Substitutions in a minibinder against an SRPBCC family protein

The target, an SRPBCC family protein from Nonomuraea typhae: METVENSVVIGSTPSRVYELCADLGLWPTVFSAVESVAQNRVVENEVVAEMKVIDDLGESVTWCHWYYFPAHFYIGFEVLSLPPSTVVLNGSWHVRPDKGGARLEIVHNFLTEVDAEAASGDLAKVLHRSTERVLGELSTYLQRERDEAGNPGASRRPVPSAWPVSAGGDVALVL

The starting binder, a helical miniprotein: MSEAEDLREVVVKAVPLAMKYAGDEDGRYLIFAAYAKMSAKSLFKFYRALKKSRFTPEEKKELLMELDEEEE

Predicted complex (target, then binder):
Amino acid sequence: METVENSVVIGSTPSRVYELCADLGLWPTVFSAVESVAQNRVVENEVVAEMKVIDDLGESVTWCHWYYFPAHFYIGFEVLSLPPSTVVLNGSWHVRPDKGGARLEIVHNFLTEVDAEAASGDLAKVLHRSTERVLGELSTYLQRERDEAGNPGASRRPVPSAWPVSAGGDVALVL
Amino acid sequence: MSEAEDLREVVVKAVPLAMKYAGDEDGRYLIFAAYAKMSAKSLFKFYRALKKSRFTPEEKKELLMELDEEEE
Repeated sequence: METVENSVVIGSTPSRVYELCADLGLWPTVFSAVESVAQNRVVENEVVAEMKVIDDLGESVTWCHWYYFPAHFYIGFEVLSLPPSTVVLNGSWHVRPDKGGARLEIVHNFLTEVDAEAASGDLAKVLHRSTERVLGELSTYLQRERDEAGNPGASRRPVPSAWPVSAGGDVALVL
Repeated sequence: MSEAEDLREVVVKAVPLAMKYAGDEDGRYLIFAAYAKMSAKSLFKFYRALKKSRFTPEEKKELLMELDEEEE
């Protein structure tokens, strides 16, 4: 079992950071790699979502089971559309108070097949890099939100346009 | 291939079922947090235990807690 951990400190309240993370409908607006999200509620605090992701290598589709724990500022996930040679990919998003703001930690846990050490190393690097991008874009979005709250008369920045569609990659990542 | 596919199917089905019968959000959180910390060794033990028998929701919750403790 391999673990990839990423974190960032954000100058927004823990509850606001959690609300944004848990609102998959906003993800195409917040994250440049997310083209669209289709959600199917399983029960009150569980959603199975299809996410169309676009990166430099093209478009891919991921399926993920999301578990929400709002009293703990915690989101669990299980990836259903696993990358090649991957047996399990799960993880969490966890928000904690930190010096007048919040710390968001994203953890990925995965297990590859026995003879797939190169695929294991590649997946860990991809998860680390894509998650750093996710954290950066989330921080930027929340910074803009805070700036607009302090200066409500300022011009709004344009909403990002849809990304061009290209031939799909084989990487299914959970953001 | 068959063991890996069986483990994925068990995890995809058993974790949501354990969540459903955990009783409250604190119980659901503890079960998921324990699952998300499992080693490969504990995941295979969990799989073998579930494959051999049908568990009640309470038994599945207890099994996840025991496997987490074994990693200490």

The site is mostly a face of target strands, with aromatic Tyr67, Phe69 and Tyr74, polar His65, Glu78 and Asn90, and a short helix from Pro70 to His72. Three binder helices reach it. All structures and binding effects here are computed estimates, untested by experiment. Each trial alters the working design, the best binder so far.

1. Y29L and A33Q lie in helix 2, and F44R in helix 3. Tyr29 rests against target Phe69, His72 and Tyr74, Ala33 grazes Tyr74, and Phe44 has no lasting partner. In this variant, the predicted interaction is strengthened, and all three substitutions enter the working design. Leu29 keeps the same partners, Gln33 packs against Tyr74, and Arg44 makes no stable contact. Binder Glu25 gains a hydrogen bond to the target's His72 backbone. Closer packing may help, but no single substitution can be credited.

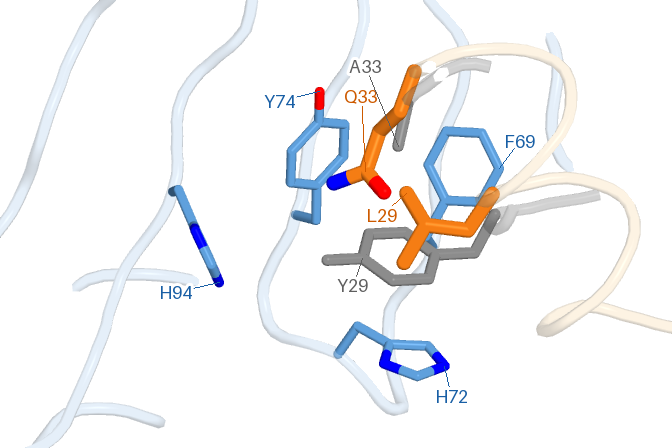
Y29L and A33Q beside target Phe69, His72 and Tyr74, with old side chains gray, new ones orange and target residues blue. Here and below, any dashes link polar atoms that lie close in one sampled model; only those that persist from model to model count as bonds in the text.

2. E25M, A36L and M38I span helix 2 and the following loop. Glu25 lies against target Phe69, Ala71 and His72, hydrogen bonding to the backbone of the last two. Ala36 brushes target Asn90 and Asn109, and Met38 brushes Met1. Introduced into the working design, these produce a large predicted loss in binding. No reliable bound arrangement emerges. Methionine cannot reproduce glutamate's hydrogen bonds, though the other substitutions may contribute.

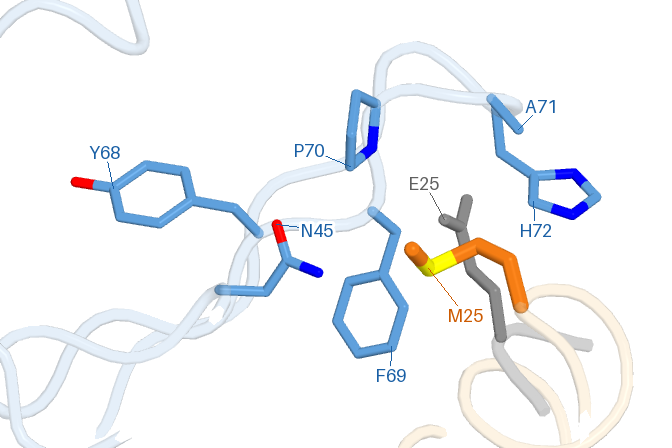
E25M near target Phe69, Pro70, Ala71 and His72.

3. R8V and M19I in helix 1 accompany Y35F in helix 2. Arg8 touches target Leu82, Met19 touches Tyr67, and Tyr35 packs against and hydrogen bonds to Glu78 and Asn90. Per the model, the combination probably impairs recognition. Val8 and Ile19 retain their partners, but Phe35 only skims Asn90, making the missing hydroxyl a plausible cause.

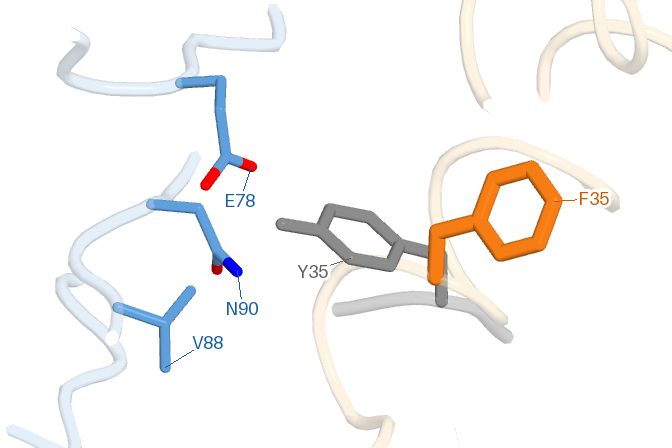
Y35F near target Glu78, Val88 and Asn90.

4. E25L alone replaces the glutamate that bonds to the backbone of target Ala71 and His72. In this variant, the predicted interaction is weakened, and the binder's placement becomes uncertain. Leucine has similar bulk but accepts no hydrogen bonds, suggesting that this position needs polar chemistry.

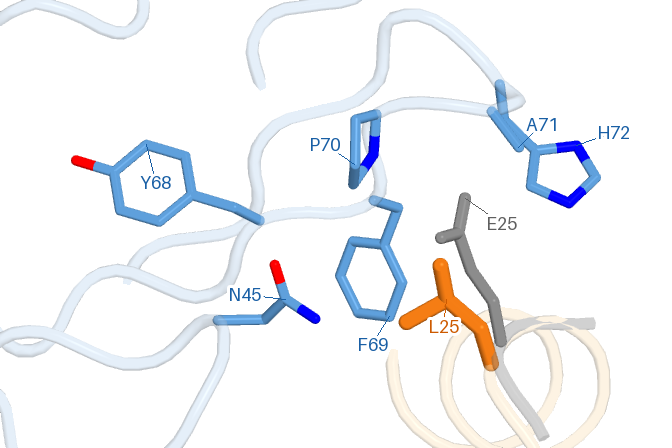
E25L near target Phe69, Pro70, Ala71 and His72.

5. R8I, E25V and F32Y alter the arginine at target Leu82, the glutamate at Ala71 and His72, and helix 2's Phe32, which sits on target Tyr67, Phe69, Tyr74, Gly76 and Phe77. Together they produce a large computed loss in binding, with no dependable docking. Losing Glu25 is a likely contributor, so the cost of Tyr32 itself is unknown.

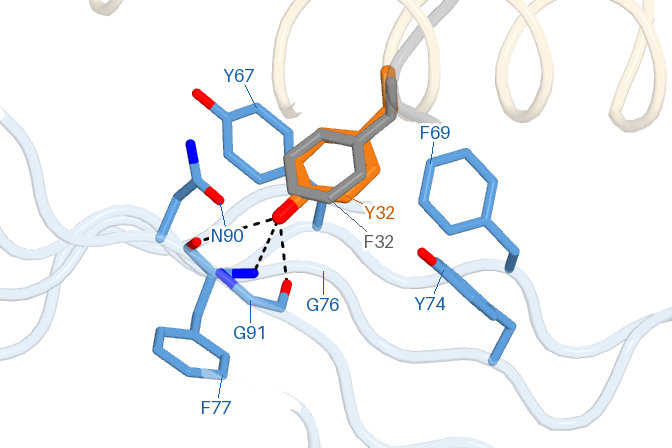
F32Y among target Tyr67, Phe69, Tyr74, Gly76 and Phe77.

6. R8V and Y35F return with A40R in helix 3. Arg8 contacts target Leu82, Tyr35 bridges Glu78 and Asn90, and Ala40 lightly touches Leu111. Per the model, this set probably impairs recognition. Arg40 packs against Leu111 and hydrogen bonds to the target's Thr112 backbone, but Val8 and Phe35 make only glancing contacts. The added contacts apparently do not offset those lost.

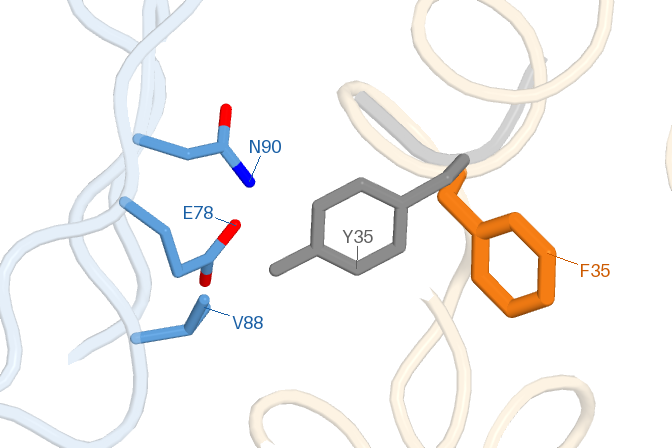
Y35F beside target Glu78, Val88 and Asn90.

7. R8E reverses the charge of the residue lying against target Leu82. In this variant, the modeled interaction is weakened. Glu8 only grazes target Leu80, and binder Tyr35 loses its hydrogen bond to Asn90. Arginine's longer side chain may be better at reaching this hydrophobic edge.

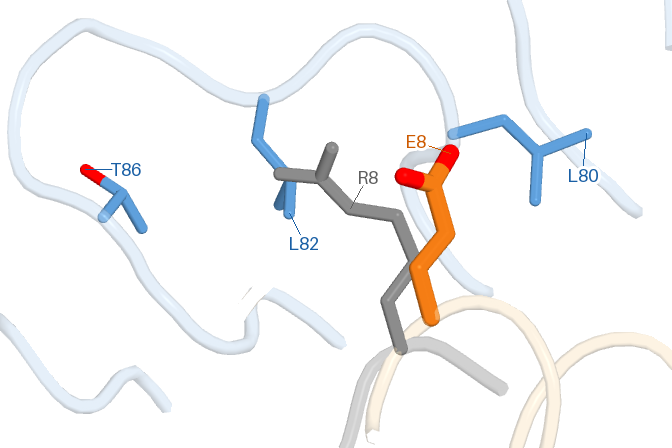
R8E near target Leu80, Leu82 and Thr86.

8. Y35K replaces the tyrosine bridging target Glu78 and Asn90. Introduced into the working design, it produces a predicted loss in binding. Lys35 forms a salt bridge with Glu78 but abandons Asn90, and helix 1 loses packing against target Val87 and Glu78. A complementary charge seems a poor trade for a ring and hydroxyl that serve two partners.

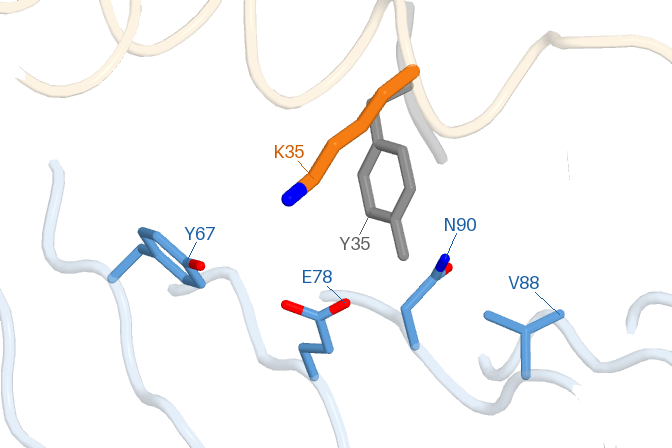
Y35K near target Glu78, Val88 and Asn90.

9. P16Q changes a helix 1 proline in slight contact with target His65 and Tyr67. Per the model, it probably enhances recognition greatly, and it joins the working design. Gln16 hydrogen bonds to both residues and packs against Tyr67. Binder Arg8 gains target Val88 and a hydrogen bond to the Val87 backbone, and Val12 meets Glu78, while a few other packing contacts lapse. The new hydrogen bonds probably help, and removing proline may also let the helix sit better.

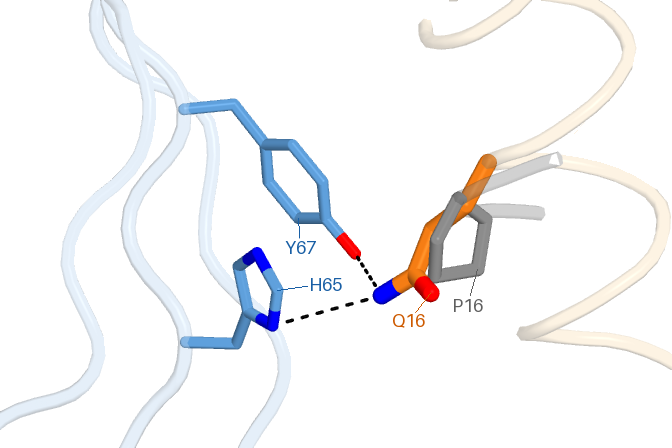
P16Q beside target His65 and Tyr67.

10. V12S in helix 1 accompanies F32W and A36G. Val12 touches target Glu78, Phe32 covers Tyr67, Phe69, Tyr74 and Gly76, and Ala36's backbone hydrogen bonds to Asn109. In this variant, the predicted interaction is roughly preserved, and the working design stays unchanged. Ser12 hydrogen bonds to Glu78, while Trp32 adds target Phe77, Asn90 and a bond to the Gly91 backbone. However, Gly36 loses the Asn109 bond, binder Arg8 releases Val87 and Val88, and binder Arg28 loses its salt bridge with target Glu46. Gains and losses may cancel.

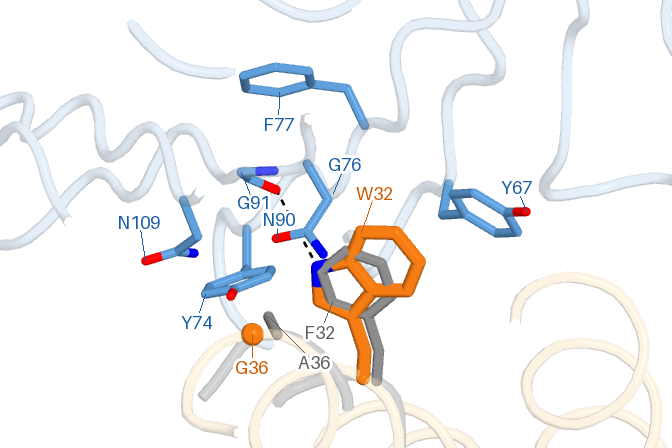
F32W and A36G near target Tyr67, Tyr74, Asn90, Gly91 and Asn109.

11. V12S and F32W, at target Glu78 and the aromatic patch respectively, now come with M38L, where methionine brushes target Met1. They produce a large predicted loss in binding. Ser12 scarcely reaches Glu78, Trp32 adds only Phe77, and Leu38 remains peripheral. Binder Tyr35 loses target Asn90, and binder Leu43 loses Val88. These losses may matter, but the contacts do not reveal which substitution causes them.

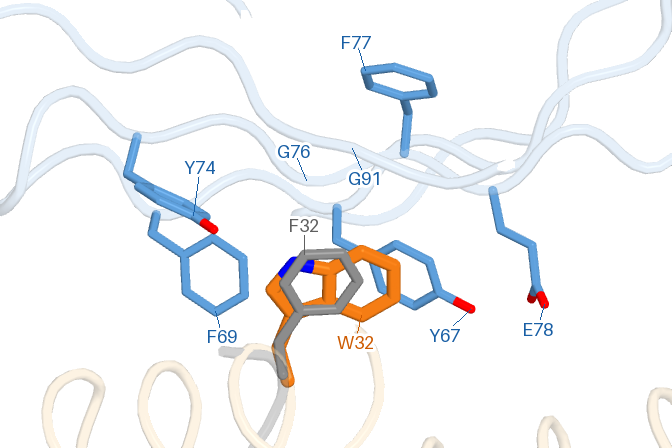
F32W among target Tyr67, Phe69, Tyr74, Gly76 and Phe77.

12. E25I again changes the glutamate bonded to the backbone of target Ala71 and His72. Per the model, it probably impairs recognition severely. Ile25 packs against target Phe69 and Pro70 without either hydrogen bond, and binder Val12, Gln16 and Leu43 lose packing. As with leucine, nonpolar bulk seems unable to replace a carboxylate that steadies the whole interface.

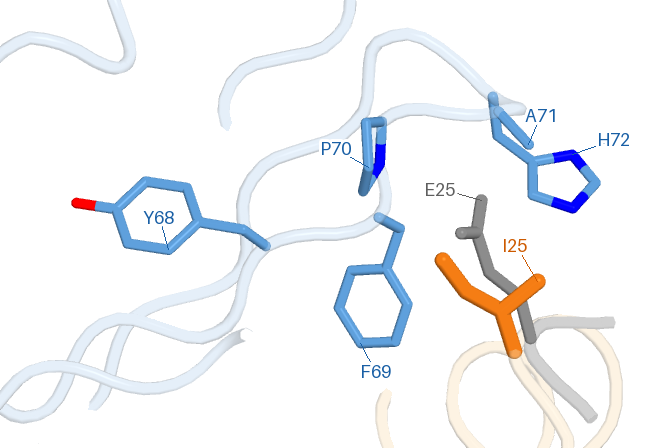
E25I near target Phe69, Pro70, Ala71 and His72.

13. Q16N, F32Y and Q33F alter Gln16, bonded to target His65 and Tyr67, Phe32 on the aromatic patch, and Gln33 against Tyr74. In this variant, the predicted interaction is greatly weakened, and the binder finds no convincing position. Asparagine may be too short, or the new aromatic groups may crowd the surface; these effects cannot be separated.

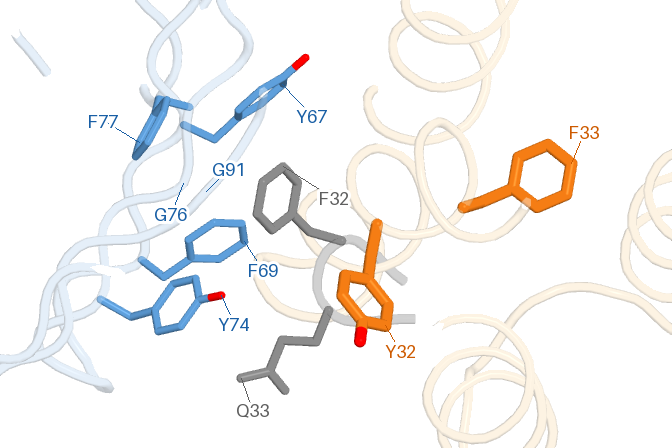
F32Y and Q33F, laid onto the working design's pose, near target Tyr67, Phe69 and Tyr74.

14. V12I, D26E and F32K change Val12 at target Glu78, helix 2's Asp26, hydrogen bonded to target His72, and Phe32 on the aromatic patch. Introduced together, they produce a large computed loss in binding, leaving the bound geometry unresolved. Burying lysine's charge among rings is a plausible cause, though the two conservative substitutions are not cleared.

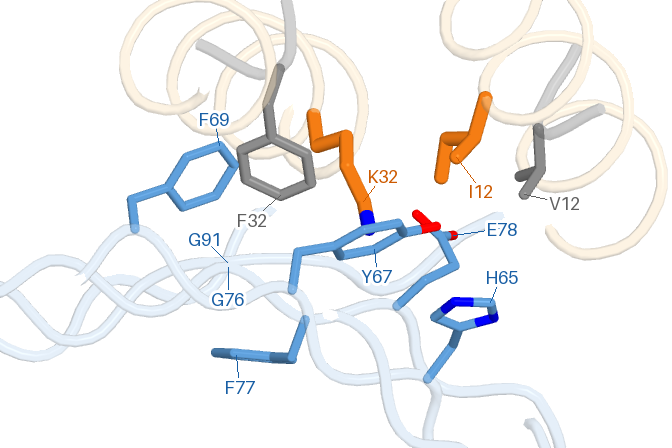
F32K and V12I, laid onto the working design's pose, near target Tyr67, Phe69 and Glu78.

15. F32W alone enlarges the ring covering target Tyr67, Phe69, Tyr74 and Gly76. Per the model, it probably leaves recognition intact, and the working design keeps phenylalanine. Trp32 adds target Phe77 and Asn90 and hydrogen bonds to Tyr74, while binder Leu43 loses Val88. The patch seems to accommodate a larger ring without rewarding it.

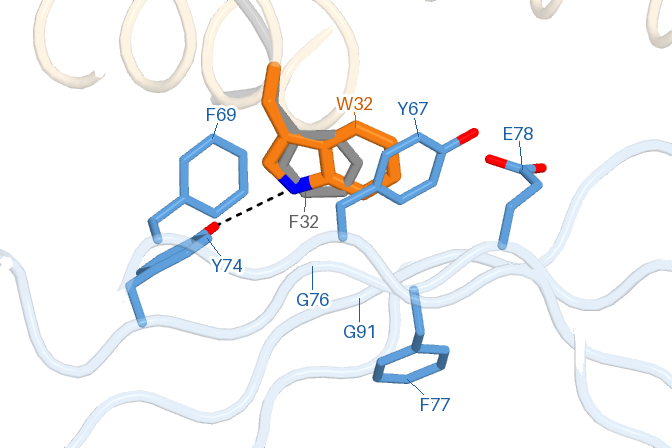
F32W among target Tyr67, Phe69, Tyr74, Gly76 and Phe77.

The best design comes from trial 9 and carries P16Q, Y29L, A33Q and F44R. Its interface is confidently modeled, and it is predicted to bind far better than the start.

Its sequence: MSEAEDLREVVVKAVQLAMKYAGDEDGRLLIFQAYAKMSAKSLRKFYRALKKSRFTPEEKKELLMELDEEEE

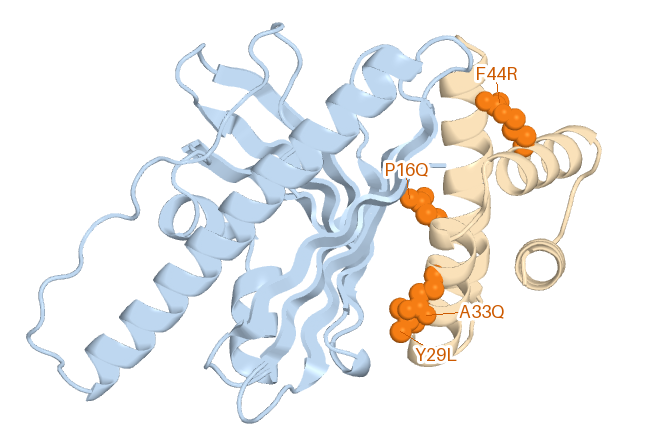
The final complex, with the target pale blue, the binder pale orange and substituted side chains as orange spheres.

The predictions favor a binder with an aromatic core ringed by well-placed hydrogen bonds. Phenylalanine or tryptophan at binder position 32 covers target Tyr67, Phe69 and Tyr74, with Leu29 and Gln33 alongside, although these two were only adopted as part of a group. Around this core, the model prefers Gln16 for target His65 and Tyr67, Glu25 for the Ala71 and His72 backbone, Tyr35 for Glu78 and Asn90, and a long Arg8 for Leu82 through Val88. Binder Asp26 and Arg28 add polar links to target His72 and Glu46. The predictions argue against proline at 16, hydrophobic residues at 25, glutamate at 8 and lysine at 35 and, less directly, against phenylalanine at 35 and lysine at 32.